Fitting a minibinder to a winged helix-turn-helix domain

A surface that mixes acids, bases, exposed backbone and nonpolar patches poses a matching problem: a binder must offset the water it displaces with suitable partners for each. Here that surface belongs to a winged helix-turn-helix domain-containing protein from Eubacteriales, and the binder is a 63-residue chain that presents two helices to it.

Target sequence: MIMDIERRCVTIRGQIIELTQKEYMILELLMTHQDKVFTKANLYESIWEDRYLGDDNVIKAHMSHLRNKLKKANPKTQYIETVWGLGYRLYKNRS

Starting binder: MSEEEIKRAFNYAIDMAMIIFDRIYEYLPPGSPAYREADRMYEEVIDEILKEYKKLKRELENN

Structure prediction before any mutation:
């Protein structure tokens, strides 16, 4: 999976993956901070630039669509890990 | 109606939007004009639900 930050596009196996603005911003945060687990509040406040209103499903809804698009592009690889009770991070290489 | 019940209703609306659009996307070719329009509508629906929740929460806090 390759992200071109200047063009704001993502490519998997040579295929451009069309993401919504929110989906791209989520993935960009995860890819540029691969060793950080982002809580729903972290993602929301970084992307909406507004106060997180509590444990709601807004991030879940965008994350679900993002994961579906990534899975459709490459069914053999899981790119985003849910760290239950904490949040989300990019799956690191096996190491 | 309690704040907790209002929050549950908001989250239910978000879940329904997610489920509905996930079903719609199954029938649309990725990268098609219809898919892109569905993406715009999905973001708009979530934004509108969130906007109404913020408005209501503000009204309740000012009581």
């Amino acid at each position: 999976m390759i992200m071109d930050i200047e063009r704001r596009c993502v490519t998997i196996r040579g295929q451009i993956i069309e993401l919504t603005q929110k989906e791209y911003m989520i993935l960009e945060l995860l890819m540029t901070h691969q060793d950080k687990v982002f809580t729903k509040a972290n993602l929301y406040e970084s992307i909406w630039e507004d106060r997180y209103l509590g444990d709601d499903n807004v991030i879940k809804a965008h994350m679900s669509h993002l994961r579906n698009k990534l899975k459709k592009a490459n069914p053999k690889t899981q790119y985003i890990e849910t760290v239950w009770g904490l949040g989300y991070r990019l799956y690191k290489n096996r190491s | 109606m309690s704040e907790e019940e209002i929050k549950r209703a908001f989250n239910y609306a978000i879940d329904m939007a997610m489920i509905i659009f996930d079903r719609i996307y199954e029938y649309l070719p990725p990268g098609s004009p219809a898919y892109r329009e569905a993406d715009r509508m999905y973001e708009e629906v979530i934004d509108e639900i969130l906007k109404e929740y913020k408005k209501l929460k503000r009204e309740l806090e000012n009581n």

All structures and effects on binding are computed estimates, untested by experiment. Each variant is built on the running best and compared with it, and its changes are dropped unless it takes that place. Changes always refer to binder residues.

Glu43Lys reverses a charge in the second helix, where the glutamate hydrogen bonds to target Thr20 and the backbone of Gln21 and Lys22. Where this change is made, predicted affinity falls sharply. No reliable bound structure emerges, probably because this spot needs a hydrogen bond acceptor and lysine brings a positive donor beside target Lys22.

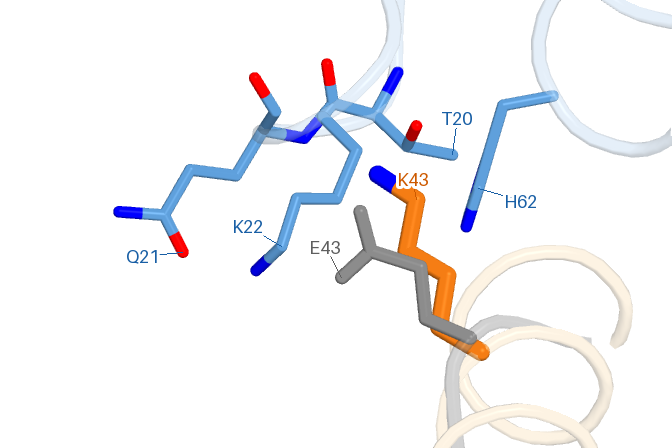
Glu43Lys, overlaid on the earlier pose near target Thr20, Gln21 and Lys22, with the old side chain gray, the new one orange and target residues blue. Each close-up shows one of several predicted models, with close polar atoms joined by dashes; only those that persist from model to model count as bonds in the text.

Lys54Tyr/Lys57Tyr alters the end of that helix. Lys54 engages target Tyr44, Asp50 and Leu53, while Lys57 only grazes Leu53. The modeled mutant looks like a step backward. Both rings rest on target Leu53 and Tyr54 still bonds to Tyr44, but the added packing may not repay the lost salt bridge to Asp50.

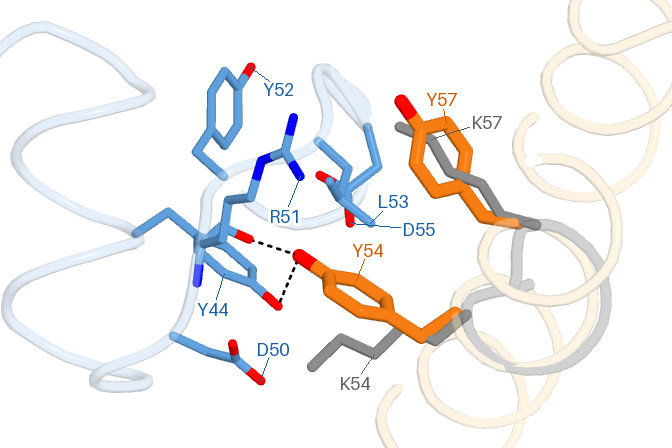
Lys54Tyr/Lys57Tyr with target Tyr44, Asp50 and Leu53.

Ile46Leu reshapes a second-helix side chain lying against target Val58 and His62. This variant is expected to bind more strongly and becomes the running best. Leucine contacts target Ala61 and His62, and binder Leu50 now reaches target Trp48. Moving the branch away from the backbone probably improves the fit.

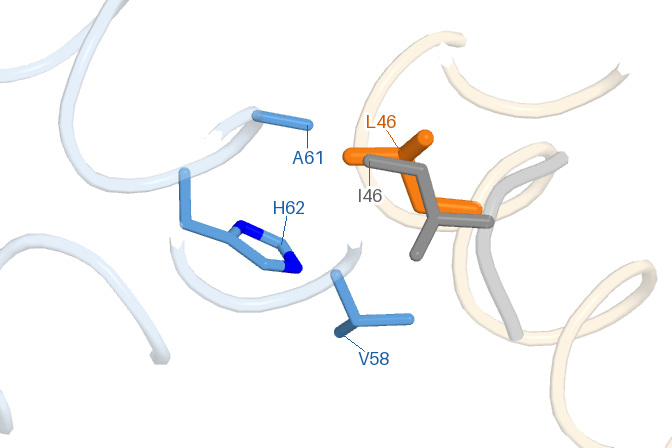
Ile46Leu with target Val58, Ala61 and His62.

Arg36His/Lys54Arg changes the residues that form salt bridges with target Glu18 and Asp50, respectively. With these changes, computed affinity slips. Arg54 keeps its bridge, whereas His36 offers Glu18 a hydrogen bond in place of one. That weaker pairing could contribute, though neither change is tested alone.

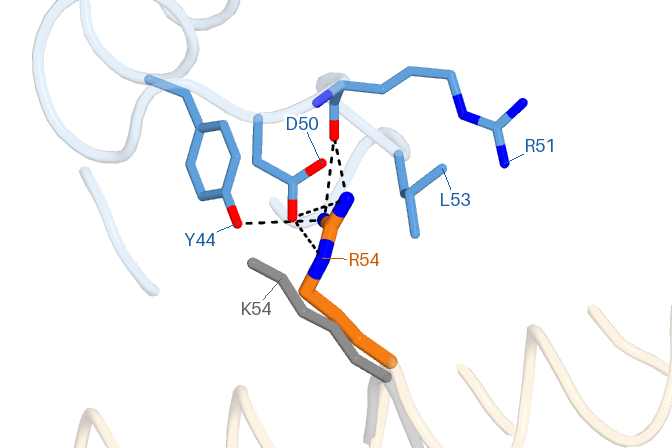
Lys54Arg with target Tyr44, Asp50, Arg51 and Leu53.

Asn11Leu replaces a first-helix amide that hydrogen bonds to the backbone of target Asp55 and Asn57. The mutant looks like a setback for predicted binding. Leucine still touches Asn57, but its side chain cannot bond to the loop, probably leaving polar groups unsatisfied.

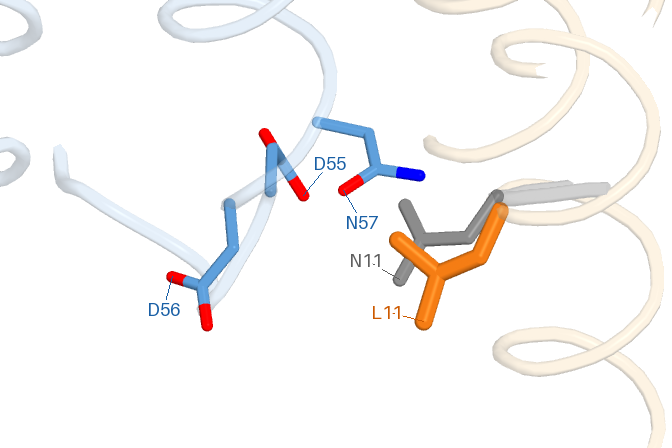
Asn11Leu with target Asp55, Asp56 and Asn57.

Pro30Arg/Leu50Lys changes a loop proline touching target Lys72 and a second-helix leucine lying on target Tyr44, Trp48 and Val58. Much weaker binding is expected. Arg30 makes little contact, and Lys50 bonds to Tyr44 but leaves Trp48 and Val58. Charging a nonpolar contact may be costly, as may losing the proline's rigidity.

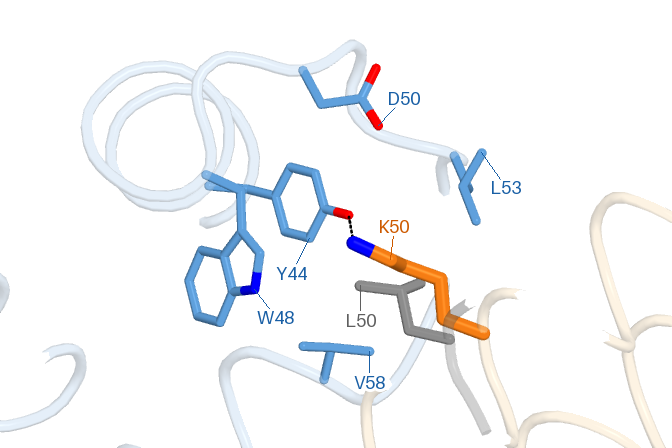
Leu50Lys with target Tyr44, Trp48 and Val58.

Lys7Tyr/Asn11Ile/Asp22Gly spans the first helix. Besides the loop-binding Asn11, it replaces residues that skim target Gly54 and Asp55 (Lys7) and Asn68 (Asp22). Here predicted affinity drops. Tyr7 bonds to the backbone of target Gly54, but Ile11 forfeits the amide's bonds, as leucine does. Gly22 has no lasting contact and may loosen the helix.

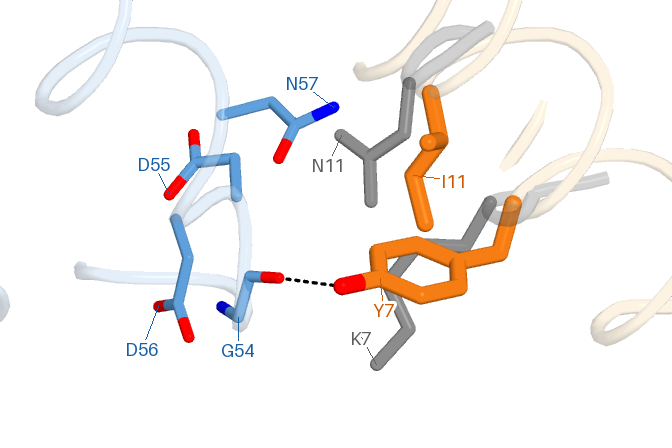
Asn11Ile and Lys7Tyr with target Gly54, Asp55, Asp56 and Asn57.

Pro30Glu/Asp47Ile replaces the proline beside target Lys72 and a second-helix aspartate that brushes target Trp48. In the model, this is a large step backward. The complex has no dependable arrangement, so contacts cannot show which change is responsible.

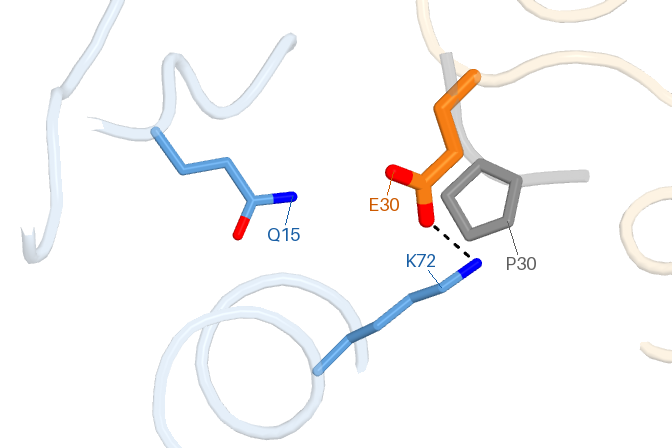
Pro30Glu with target Gln15 and Lys72.

Glu43Lys returns, now alongside Leu46, where the glutamate rests on target Lys22 and bonds to its backbone. The variant is predicted to bind far more weakly. Again no convincing complex forms, supporting the idea that this site rejects a positive charge.

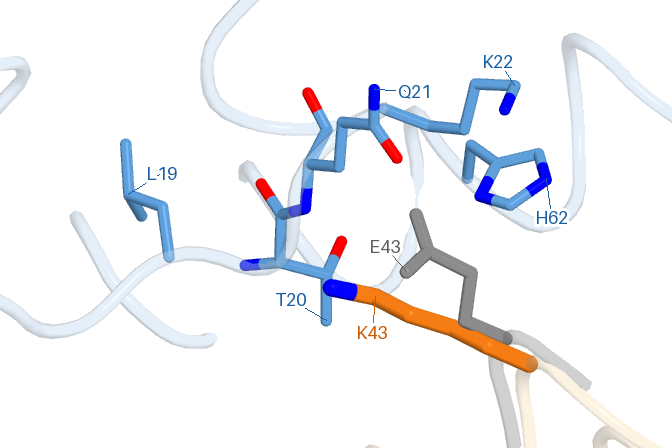
Glu43Lys, overlaid on the earlier pose near target Thr20, Gln21 and Lys22.

Asp39Tyr/Leu46Tyr puts two rings on the second helix. Asp39 touches target Thr20 and pairs with Lys69 close to the like-charged Glu23, while Leu46 meets target Ala61 and His62. With both changes, computed affinity plunges. The binding mode becomes uncertain, perhaps because one or both rings are too bulky.

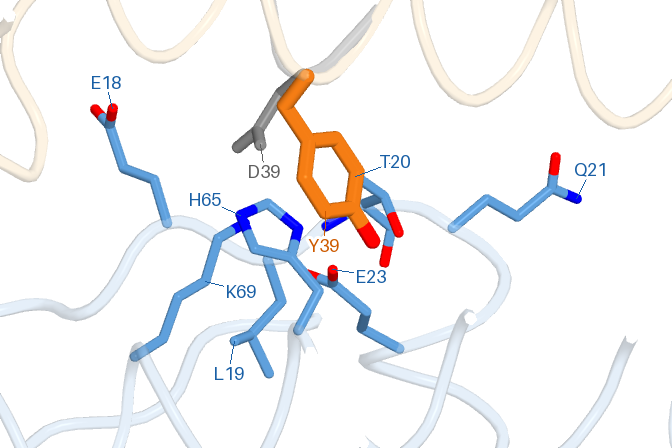
Asp39Tyr, overlaid on the earlier pose near target Thr20, Glu23 and Lys69.

Asn11Ser/Arg36Lys shortens both the residue holding the target's Asp55–Asn57 backbone and the partner of target Glu18. Predicted binding takes a step backward. Lys36 preserves the salt bridge, and Ser11 bonds to target Asp55, but serine does not reproduce the amide's backbone bonds. Polarity alone may be insufficient there.

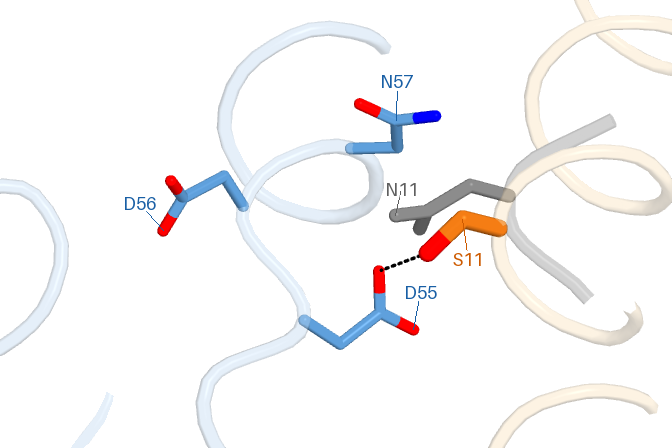
Asn11Ser with target Asp55, Asp56 and Asn57.

Asp39Asn neutralizes the acid between target Lys69 and Glu23. Binding is expected to be on par with the running best, which stays in place. Asparagine hydrogen bonds to target Lys69 and the backbone of Glu18. These bonds and the relief of repulsion plausibly balance the lost salt bridge.

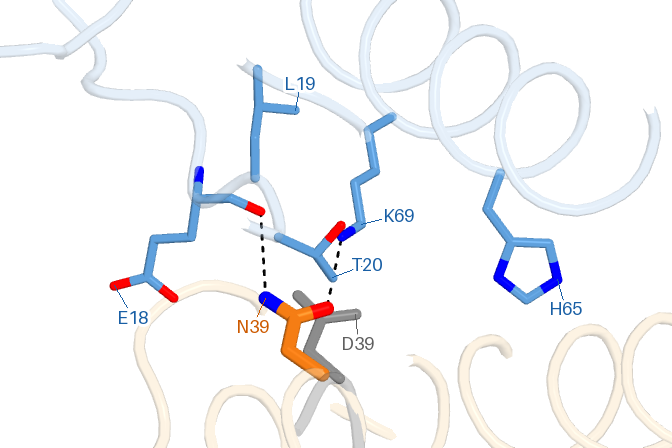
Asp39Asn with target Glu18, Thr20 and Lys69.

Asp22Leu/Tyr42Trp changes the aspartate at the edge of target Asn68 and a second-helix tyrosine that lies on target His65 and bonds to the Ala61 backbone. Modeled affinity declines. Leu22 adds little, while Trp42 touches Ala61 and His65 without that bond, suggesting that a larger ring cannot replace the hydroxyl.

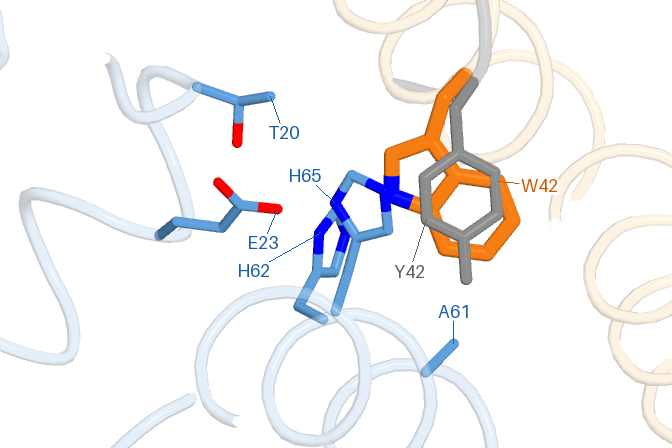
Tyr42Trp with target Ala61, His62 and His65.

Asp39Asn/Glu43Asp combines neutralizing the acid near target Lys69 with shortening the one at target Lys22. The mutant looks like an improvement in predicted binding and becomes the running best. Asn39 repeats its earlier bonds, while Asp43 bonds to target Thr20 and the backbone of both Gln21 and Lys22. Since Asp39Asn alone is neutral, the gain probably comes from a better-placed carboxylate, possibly helped by Asn39.

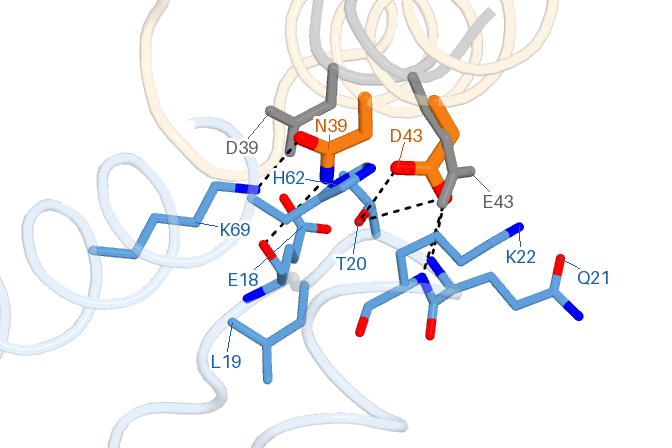
Glu43Asp and Asp39Asn with target Glu18, Thr20, Gln21, Lys22 and Lys69.

Phe10Tyr/Asp22His/Pro29Lys changes Asp22, now hydrogen bonded to target His65 and Asn68, plus a first-helix phenylalanine and a loop proline that lack stable contacts. Stronger binding is expected, and all three changes are carried forward. Tyr10 reaches target Asp55, His22 bonds to target Ser64 while lying against His65 and Asn68, and Lys29 remains unengaged. Either new ring could contribute.

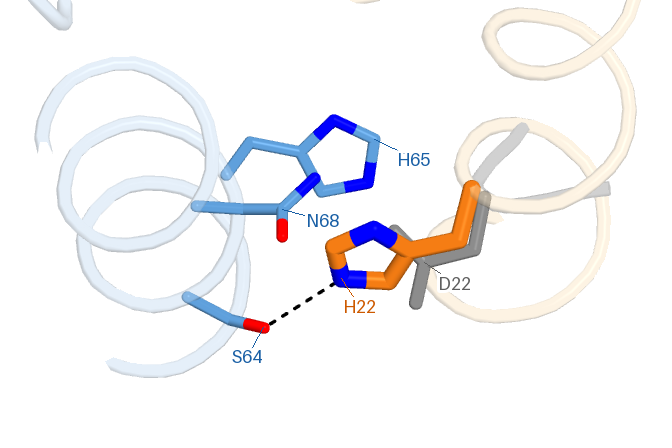
Asp22His with target Ser64, His65 and Asn68.

Tyr42Leu/Leu50Arg/Tyr53Leu alters second-helix contacts with target Ala61 and His65, with Tyr44 and Trp48, and with Asp55, respectively. Predicted affinity falls steeply. Packing persists at all three positions and Arg50 bonds to target Tyr44, but Leu42 loses the hydrogen bonds to Ala61 and His65. That loss and a charge against the target's aromatic rings are both plausible costs.

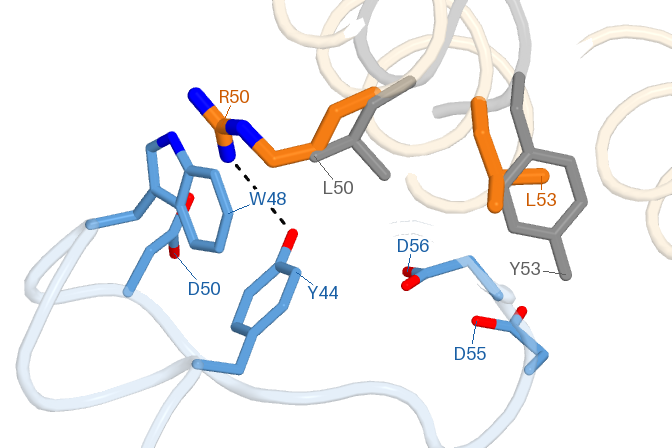
Leu50Arg and Tyr53Leu with target Tyr44, Trp48 and Asp55.

Ile14Asn/His22Ala replaces first-helix residues that cover target Asn57 and Val58, and Ser64, His65 and Asn68, respectively. The modeled mutant looks like a weaker binder. Asn14 no longer reaches Val58 and Ala22 scarcely meets His65, so lost coverage at either site could explain the decline.

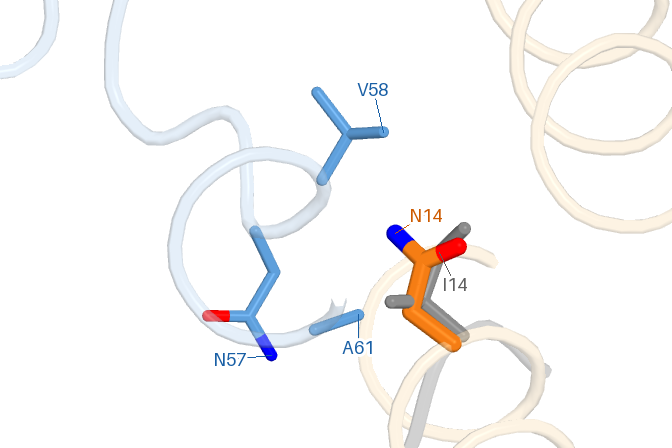
Ile14Asn with target Asn57, Val58 and Ala61.

Ile19Lys/Asn63Gln changes a first-helix residue and the terminal one, neither in sustained contact with the target. The variant is predicted to bind more strongly and becomes the running best. The new side chains also stay clear of the target, and the contacts do not explain the gain.

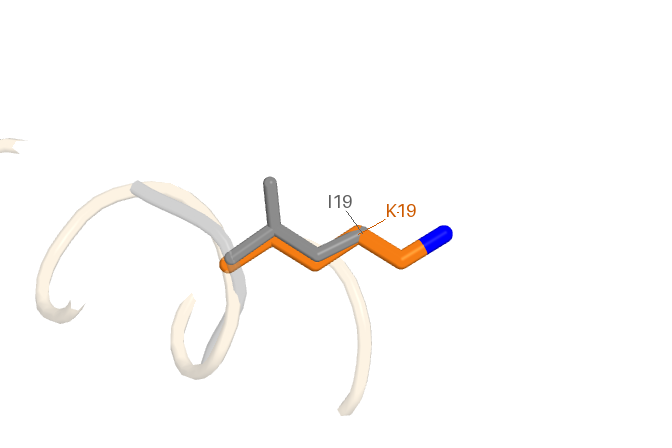
Ile19Lys, with no target residue close enough to show.

Lys7Arg/Tyr42Met/Lys54Asn changes residues that bond to target Gly54, to Ala61 and His65, and to Tyr44 and Asp50, respectively. With these changes, computed affinity drops heavily. Arg7 and Asn54 make only glancing contact, and Met42 merely rests on target His65. The loss of polar anchors along the interface probably adds up.

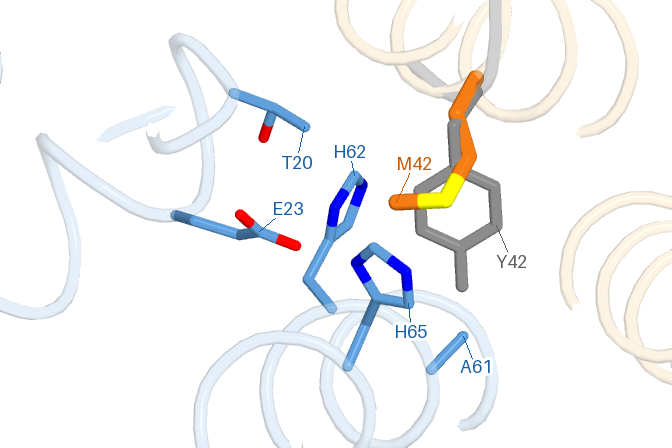
Tyr42Met with target Ala61, His62 and His65.

The best design overall carries Phe10Tyr/Ile19Lys/Asp22His/Pro29Lys/Asp39Asn/Glu43Asp/Ile46Leu/Asn63Gln. It is predicted to bind far better than the starting binder, with a confidently modeled interface.

Final binder: MSEEEIKRAYNYAIDMAMKIFHRIYEYLKPGSPAYREANRMYDEVLDEILKEYKKLKRELENQ

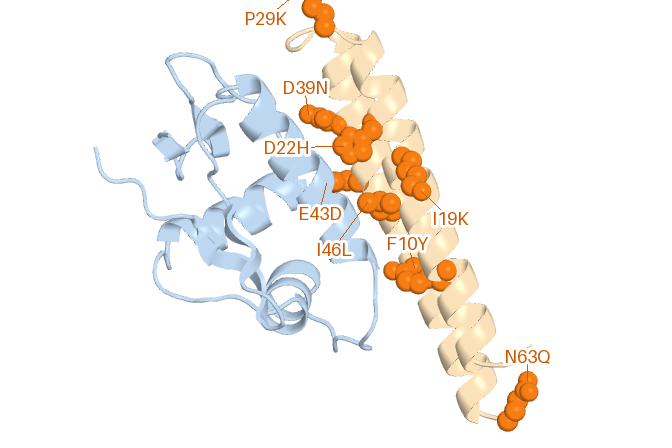
The final complex, with the target pale blue, the binder pale orange and side chains that differ from the start as orange spheres.

For this target, the predictions favor precise hydrogen bonding around a modest nonpolar center. Changes tested singly give the clearest guidance: an acid at binder position 43 for the target's Thr20–Lys22 segment, asparagine at 11 for the Asp55–Asn57 backbone, and leucine at 46 against His62. Position 39 accepts aspartate or asparagine, the latter pairing well with Asp43.

Combined changes suggest, less firmly, keeping binder Tyr42 and His22 around target His65, nonpolar Ile14 and Leu50 against target Val58 and the Tyr44/Trp48 pair, and basic Arg36 and Lys54 opposite target Glu18 and Asp50. The predictions argue against lysine at binder position 43, loss of the amide at 11 or the hydroxyl at 42, positive charge at 50, and bulky rings at 39 and 46 together.